# Fitting a nanobody to an ArsR family regulator

The nanobody covers a surface of helices and loops on an ArsR family transcriptional regulator from Nitrososphaerota, where hydrophobic side chains mix with polar and charged ones. All structures and binding outcomes here are computed predictions, not laboratory measurements.

Target: MNEDFDKRQMMDVLVDPNVSVILSELEDGEKDSIYLTKKLQISEDEIKSRLSYVTEHGFVIVRQDGKSTSFSVDRDKLNKIMESDENFASVVDGLTELDQFLN

Starting nanobody: QVQLQESGGGLVQAGGSLRLSCAASERDSSILYRGWYRQAPGKEREFVATISRFGGTKYADSVKGRFTISRDNAKNTVYLQMNSLKPEDTAVYYCAALGYTGGVTFSYWGQGTQVTVSS

Modelled complex:
Amino acid sequence: MNEDFDKRQMMDVLVDPNVSVILSELEDGEKDSIYLTKKLQISEDEIKSRLSYVTEHGFVIVRQDGKSTSFSVDRDKLNKIMESDENFASVVDGLTELDQFLN
Amino acid sequence: QVQLQESGGGLVQAGGSLRLSCAASERDSSILYRGWYRQAPGKEREFVATISRFGGTKYADSVKGRFTISRDNAKNTVYLQMNSLKPEDTAVYYCAALGYTGGVTFSYWGQGTQVTVSS
């Protein structure tokens, strides 16, 4: 259904430090803009800008309740794209390849 | 560079419980999964459980319903609660952190902790 994006590009965006630092704050649940702007020392507009790609594709949900803006992640959708990545499929279901584990 | 430290291994009677911990030395935004693998003598290392940064969990069929993986992001620590232990669970348990950057997957591994389940 939502296959109108490049999965490789999405994986790169998810680990981009500018995006990932915000996603880390959302790992444990929904956070409002006041919390995020104070914690991360960036404006709400900057948060929205950094999250624009993942929001456009439905991985981040922006909720407006009056003047209050909050952000959350679609956990199922995020887990699904990560599980479908062929590089991680063997790791999730079994051992990774070889003793590169010493990295 | 992330370093992983396991703790909580030991000797336990069959039917008992044990909780493993895996502390990471630092956060790494490229890490997408934390997990546990195990290796019994004479066998290949096998998958036990993983938890994604977004809370998704997976388990090996042999441990489903008995083991639970969880995390404490404030402590940068992942846990494996092992209940109803069986002698076949005896192994060295390794924690792992699995990541992705620039199109390439990578992993960090702990040094392992021994779990021995006696009958």
């Amino acid at each position: 259904m939502n296959e109108d994006f490049d999965k490789r590009q999405m994986m790169d965006v998810l680990v981009d430090p500018n995006v990932s630092v915000i996603l880390s704050e959302l790992e444990d649940g929904e956070k409002d803009s006041i919390y995020l702007t104070k914690k991360l020392q960036i404006s709400e507009d900057e948060i929205k800008s950094r999250l624009s790609y993942v929001t456009e594709h439905g991985f981040v949900i922006v909720r407006q309740d009056g003047k209050s803006t909050s952000f959350s992640v679609d956990r199922d959708k995020l887990n699904k794209i990560m599980e479908s990545d062929e590089n991680f499929a063997s790791v999730v279901d079994g051992l990774t390849e070889l003793d590169q584990f010493l990295n | 560079q992330v370093q992983l430290q396991e703790s909580g291994g030991g000797l336990v009677q069959a039917g008992g419980s044990l909780r493993l911990s895996c502390a990471a030395s630092e956060r790494d935004s490229s890490i997408l999964y934390r997990g546990w693998y195990r290796q019994a003598p004479g066998k290949e290392r096998e998958f036990v459980a993983t938890i994604s940064r977004f809370g998704g969990t997976k388990y090996a069929d042999s441990v489903k319903g008995r083991f639970t993986i969880s995390r404490d992001n404030a402590k940068n620590t992942v846990y494996l609660q092992m209940n109803s232990l069986k002698p076949e669970d005896t192994a060295v348990y390794y924690c792992a952190a699995l990541g992705y950057t620039g199109g390439v997957t990578f992993s960090y591994w702990g040094q392992g902790t021994q779990v021995t389940v006696s009958s």

Numbering runs sequentially along each chain, without an antibody scheme. Each variant alters the best binder so far, called the reference, and is compared with it.

## Gly55→Ile and Thr105→Ala

Q: Are Gly55→Ile and Thr105→Ala bad news for predicted binding?

A: Yes, and the starting design remains the reference. CDR2 position 55 only grazes the target either way. In CDR3, Ala105 keeps target Phe88 but trades Asn87 for Val91. Binder Phe54 also loses its backbone hydrogen bond to target Arg75, perhaps because replacing the neighboring glycine restricts the loop.

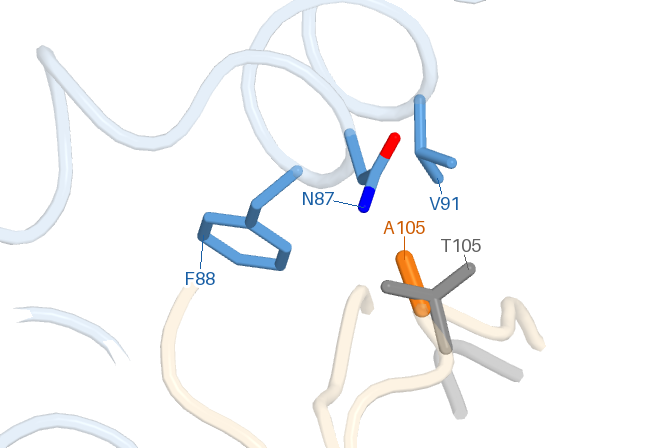
Thr105→Ala, with the old side chain gray, the new one orange, and target Asn87, Phe88 and Val91 blue. Here and below, any dashes link polar atoms that lie close in one sampled model; the description keeps to bonds found in a majority of the models.

## Gly56→Ser and Leu98→Phe

Q: What do Gly56→Ser and Leu98→Phe do to predicted affinity?

A: They raise it, and both carry forward. Where glycine only brushes target Asn79, CDR2 Ser56 rests against it and hydrogen-bonds to target Glu83. CDR3 Phe98 keeps target Val91 and adds Phe101. The new hydroxyl, the aromatic packing or both may help.

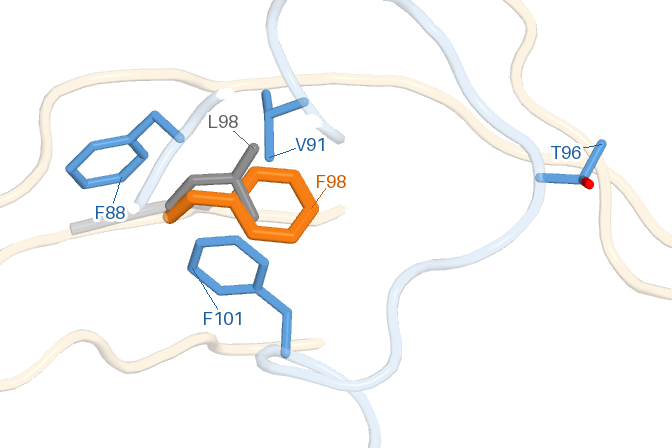
Leu98→Phe with target Phe88, Val91 and Phe101.

## Ser52→Asn and Ser107→Gly

Q: Do Ser52→Asn and Ser107→Gly strengthen the modelled hold on the target?

A: No, predicted binding weakens. CDR2 Asn52 still hydrogen-bonds to target Asn79, but CDR3 Gly107 lacks the hydroxyl that bonds to the backbone of target Phe101, a plausible cost.

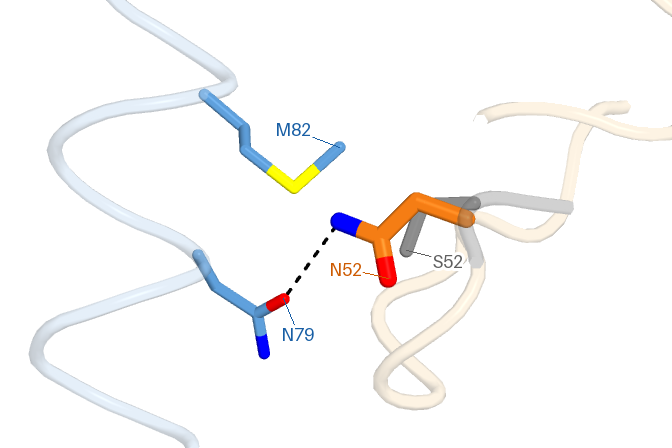
Ser52→Asn with target Asn79 and Met82.

## Arg27→Asn and Ser107→Leu

Q: Should Arg27→Asn with Ser107→Leu count as a predicted gain of binding?

A: No, as a predicted loss. CDR1 position 27 gives up its salt bridge to target Glu27. Binder Leu107 exchanges serine's hydrogen bond for hydrophobic contact with target Leu98 and Leu102, apparently too little compensation.

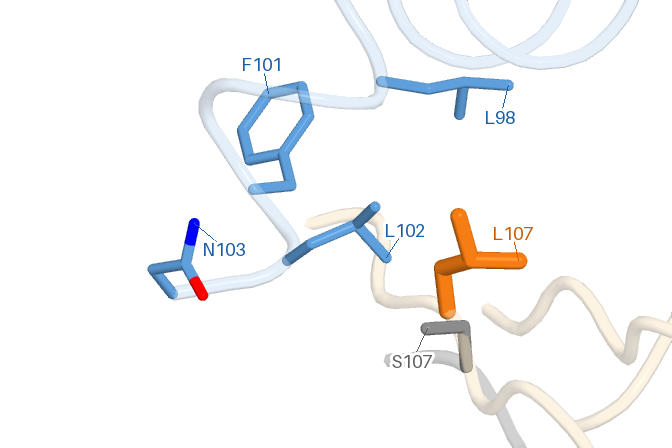
Ser107→Leu with target Leu98, Phe101 and Leu102.

## Arg27→Tyr and Phe54→Leu

Q: Is the variant with Arg27→Tyr and Phe54→Leu expected to bind worse than the reference?

A: Yes, far worse. Its placement is too uncertain to read new contacts. It removes both the charge that pairs with target Glu27 and the CDR2 ring lying against target Leu78 and Met82.

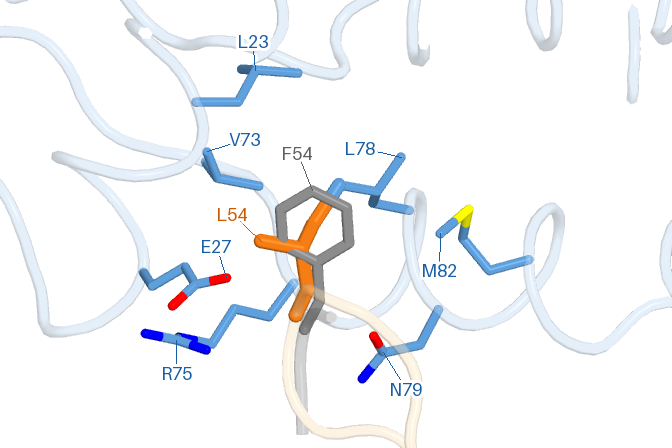
Phe54→Leu with target Glu27, Leu78 and Met82.

## Ser52→Ala and Lys58→Arg

Q: Up, down or flat: predicted binding after Ser52→Ala and Lys58→Arg?

A: Sharply down. In CDR2, Ala52 cannot keep the hydrogen bond to target Asn79, and position 58 moves from target Val92 and Asp93 to Phe88. Binder Leu32 loses that same ring, suggesting disturbed hydrophobic packing.

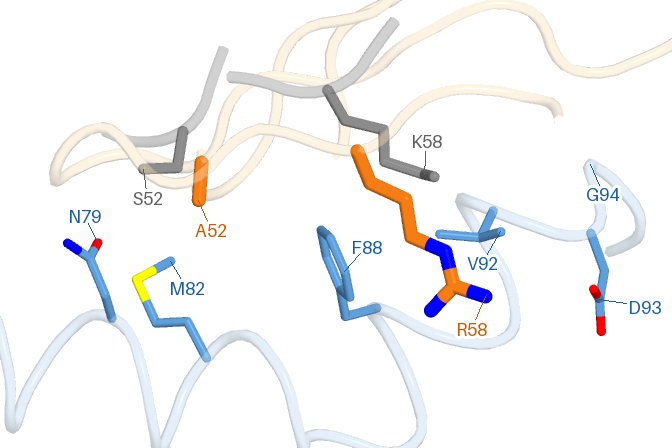
Lys58→Arg and Ser52→Ala with target Asn79, Phe88, Val92 and Asp93.

## Ser52→Thr and Ser56→Tyr

Q: Do Ser52→Thr and Ser56→Tyr spell bad news for modelled binding?

A: Yes, they do. Binder Thr52 keeps the bond to target Asn79, but Tyr56 lies against target Glu83 without serine's hydrogen bond. Binder Leu32 and Tyr33 lose target Phe88 and Val92 respectively, so the added bulk may shift the fit.

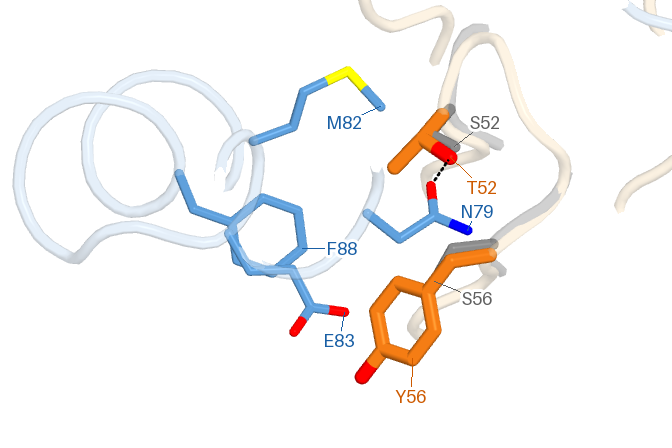
Ser56→Tyr and Ser52→Thr with target Asn79, Met82 and Glu83.

## Leu32→Phe

Q: What does Leu32→Phe do to computed affinity?

A: It raises it, and this variant becomes the reference. CDR1 Phe32 touches target Val15, Met82 and Phe88, just as leucine does. The larger ring probably fills this hydrophobic patch better, although contacts elsewhere also shift.

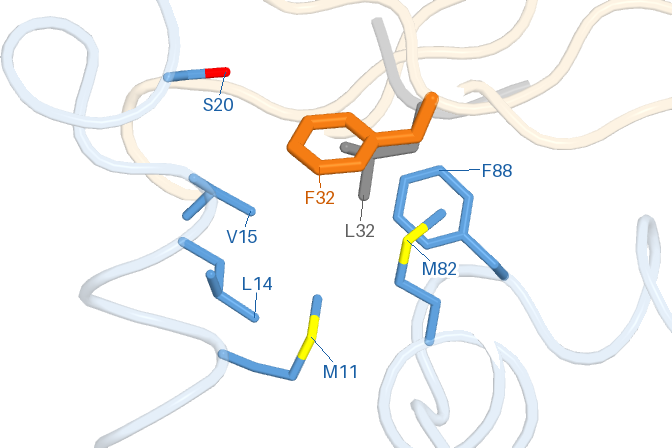
Leu32→Phe with target Val15, Met82 and Phe88.

## Ser29→Phe

Q: Does Ser29→Phe strengthen the predicted grip?

A: No, predicted binding is far weaker, and no reliable arrangement emerges. CDR1 Ser29 sits against target Val21 while its backbone hydrogen-bonds to target Ser20. A ring may not fit so near that helix.

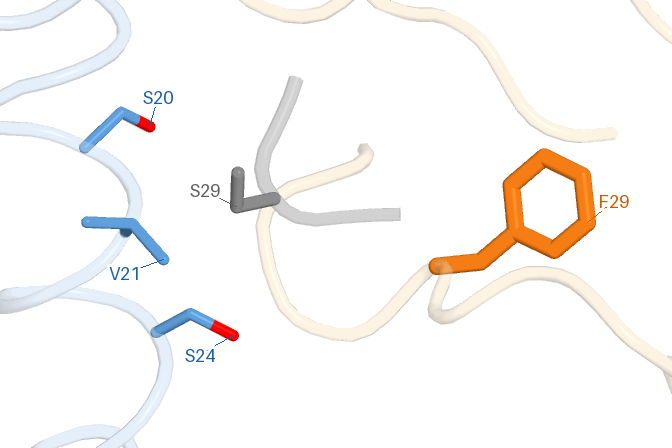
Ser29→Phe laid onto the reference's pose, with target Ser20, Val21 and Ser24.

## Ser29→Arg

Q: Is Ser29→Arg predicted to be a gain-of-binding variant?

A: No, the predicted loss is large. Binder Arg29 keeps the backbone bond and touches target Ser20, Val21 and Ser24, but binder Arg27 loses its hydrogen bonds to that Ser24. Crowding could explain both this result and phenylalanine's.

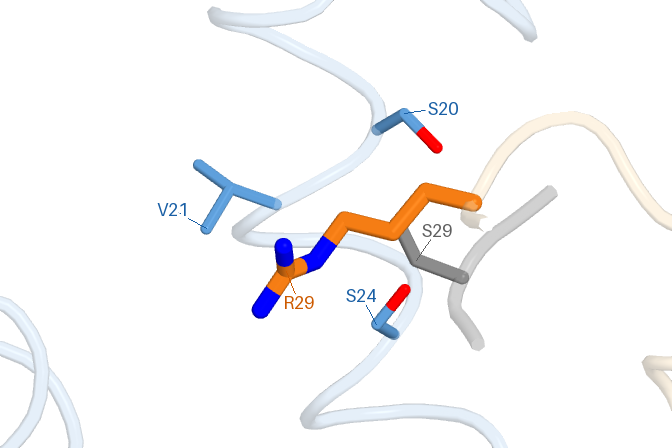
Ser29→Arg with target Ser20, Val21 and Ser24.

## Arg27→Leu and Phe98→Met

Q: Should we expect Arg27→Leu with Phe98→Met to bind worse than the reference?

A: Yes, much worse, and the binder cannot be placed with confidence. Leucine cannot reproduce arginine's polar bonds to target Ser24 and Glu27, and methionine lacks the ring that meets target Val91 and Phe101. Either could matter.

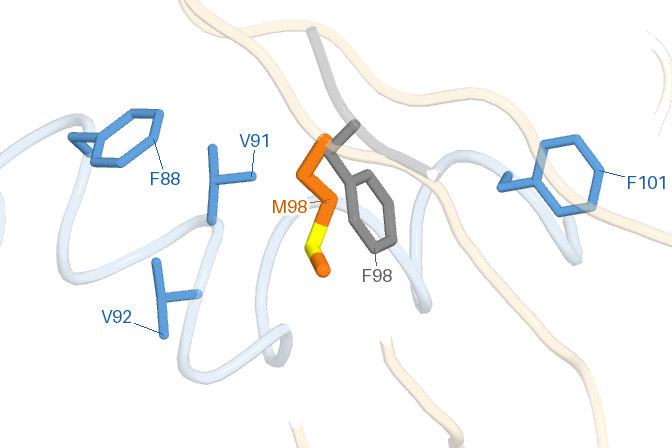
Phe98→Met with target Phe88, Val91 and Phe101.

## Ser30→Asn and Phe106→Tyr

Q: Up, down or flat: modelled binding after Ser30→Asn and Phe106→Tyr?

A: Up, and both substitutions are kept. CDR1 position 30, previously without a stable partner, now brushes target Pro17 and Ser20. CDR3 position 106 skims target Asn103 in addition to Phe101. Such faint contacts do not explain the gain.

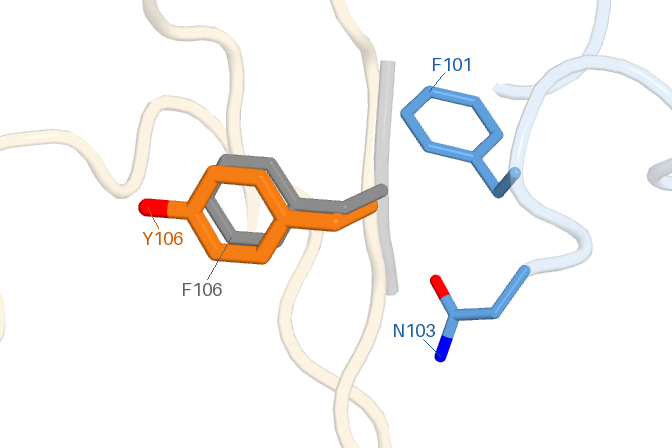
Phe106→Tyr with target Phe101 and Asn103.

## Tyr33→Phe and Phe54→Trp

Q: Are Tyr33→Phe and Phe54→Trp bad news for computed binding?

A: Yes, so the reference stands. CDR1 Phe33 keeps tyrosine's hydrophobic partners. Binder Trp54 reaches target Glu27 but loses Met82 and the backbone bond to Arg75. Binder Ser29 and Arg53 also lose their bonds to target Ser20, perhaps displaced by the larger ring.

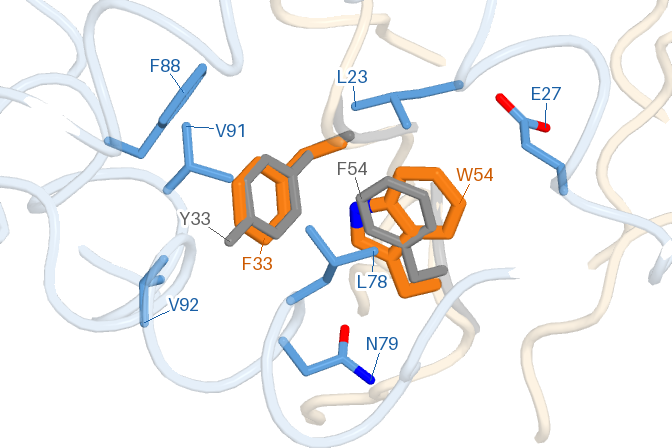
Phe54→Trp and Tyr33→Phe with target Leu23, Leu78, Phe88 and Val92.

## Phe32→Met and Ser107→Thr

Q: What do Phe32→Met and Ser107→Thr do to expected affinity?

A: They lower it greatly. Binder Met32 retains target Val15, Met82 and Phe88, though a flexible chain may fill the patch less well than a ring. Binder Thr107, despite its hydroxyl, loses serine's hold on target Phe101.

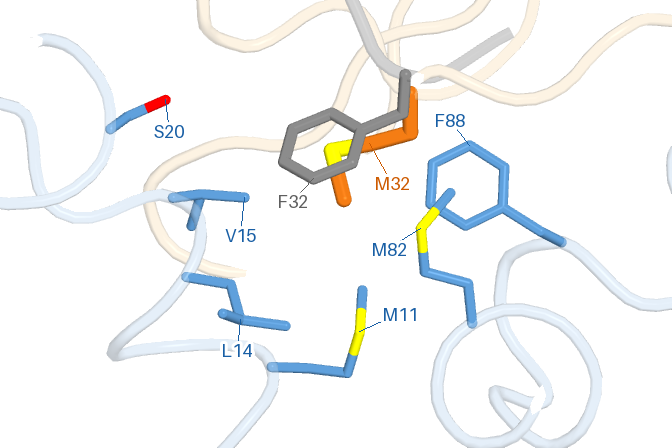
Phe32→Met with target Val15, Met82 and Phe88.

## Ser29→Arg and Lys58→Asn

Q: Do Ser29→Arg and Lys58→Asn tighten the modelled hold?

A: No, predicted binding is much weaker. Binder Arg29 again presses against target Ser20, Val21 and Ser24. Binder Asn58 replaces packing against target Val92 and Asp93 with a hydrogen bond to Val92's backbone. That fails to rescue Arg29, which is costly by itself.

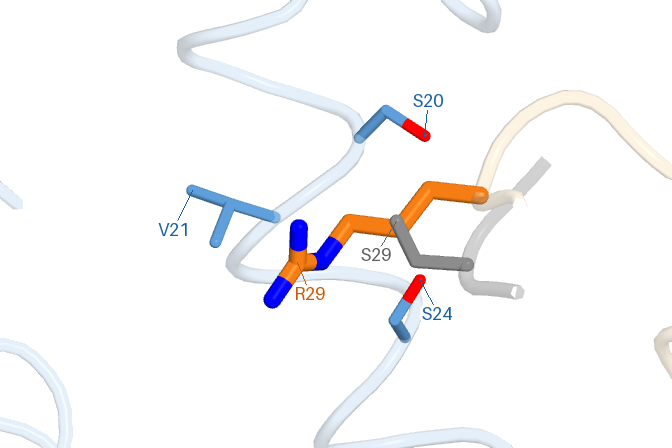
Ser29→Arg beside target Ser20, Val21 and Ser24.

## Arg53→Ser and Gly99→Val

Q: Do Arg53→Ser and Gly99→Val make a predicted gain-of-binding variant?

A: No, they bring a large predicted loss and no dependable structure of the complex. CDR2 Arg53 links target Ser20 and Glu27, and serine lacks its reach and charge. In CDR3, valine might also crowd target Phe88 and Phe101, which glycine only grazes.

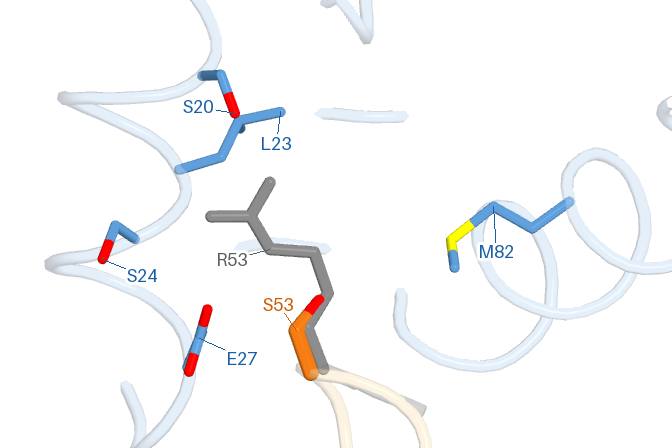
Arg53→Ser laid onto the reference's pose, with target Ser20, Ser24 and Glu27.

## Arg53→His and Phe54→Leu

Q: Is Arg53→His with Phe54→Leu predicted to bind worse than the reference?

A: Yes, far worse, with the new contacts uncertain. Histidine, shorter and mostly neutral, probably pairs poorly with target Glu27. Leucine may underfill the space among target Leu23, Val73, Leu78 and Met82.

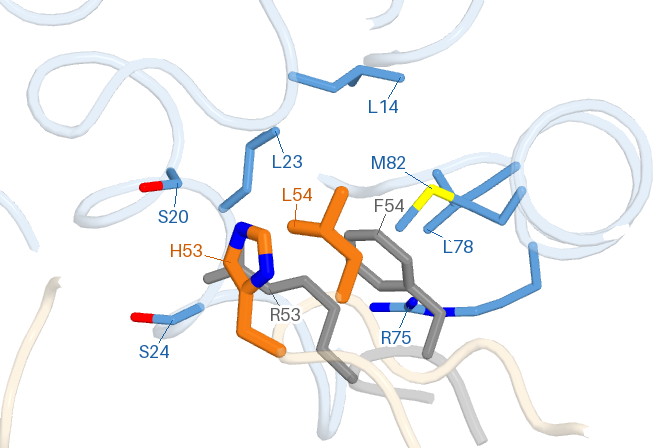
Phe54→Leu and Arg53→His with target Ser20, Leu23, Leu78 and Met82.

## Thr50→Ile and Tyr100→Glu

Q: Up, down or flat: computed binding after Thr50→Ile and Tyr100→Glu?

A: About flat, so neither is kept. CDR2 position 50 touches target Val91 either way. CDR3 Glu100 retains target Val15, Asn87 and Phe88, adding a salt bridge to Arg8 and a hydrogen bond to Asn87. Repulsion from nearby target Asp85 may offset those additions.

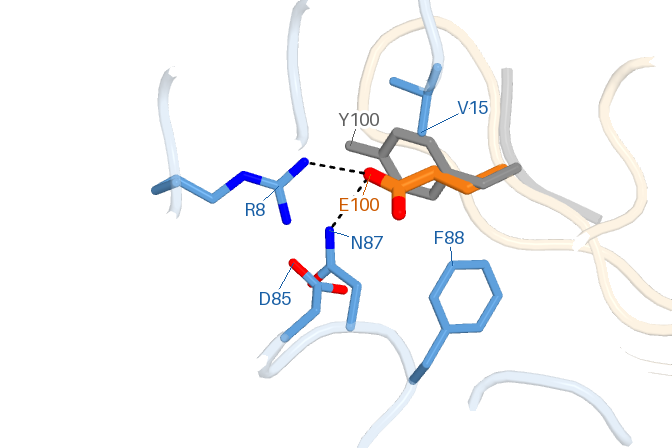
Tyr100→Glu with target Arg8, Asp85 and Asn87.

## What this target wants from a binder

The best design carries Ser30→Asn, Leu32→Phe, Gly56→Ser, Leu98→Phe and Phe106→Tyr. It is predicted to bind far better than the start, with a confidently modelled interface.

Final nanobody: QVQLQESGGGLVQAGGSLRLSCAASERDSNIFYRGWYRQAPGKEREFVATISRFGSTKYADSVKGRFTISRDNAKNTVYLQMNSLKPEDTAVYYCAAFGYTGGVTYSYWGQGTQVTVSS

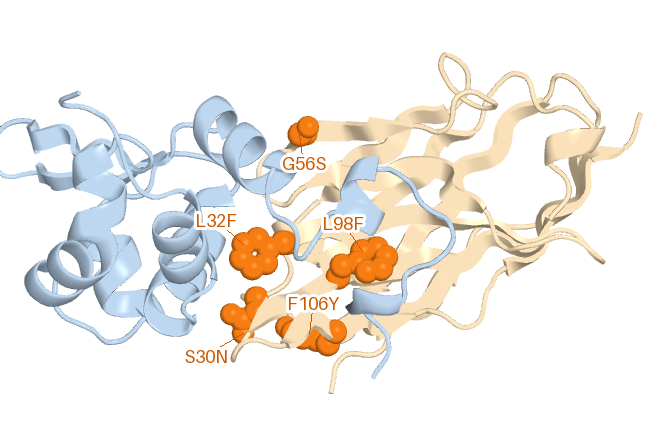
The final complex, with the target pale blue, the binder pale orange and side chains that differ from the start as orange spheres.

The predictions favor aromatic rings on the target's hydrophobic patches: binder Phe32 against target Val15, Met82 and Phe88, binder Phe54 against target Leu23, Leu78 and Met82, and binder Phe98 against target Val91 and Phe101. Only Phe32's benefit is shown by a lone substitution.

Around these rings, they favor binder Arg27 and Arg53 facing target Glu27, and binder Lys58 along target Val92 and Asp93. Small serines at binder positions 52, 56 and 107 supply hydrogen bonds to target Asn79, Glu83 and the Phe101 backbone, respectively.

The clearest thing to avoid is bulk at binder position 29. Variants replacing those arginines, serines, Lys58 or Phe54 are also predicted to bind worse, although each carries a second substitution that could share the blame.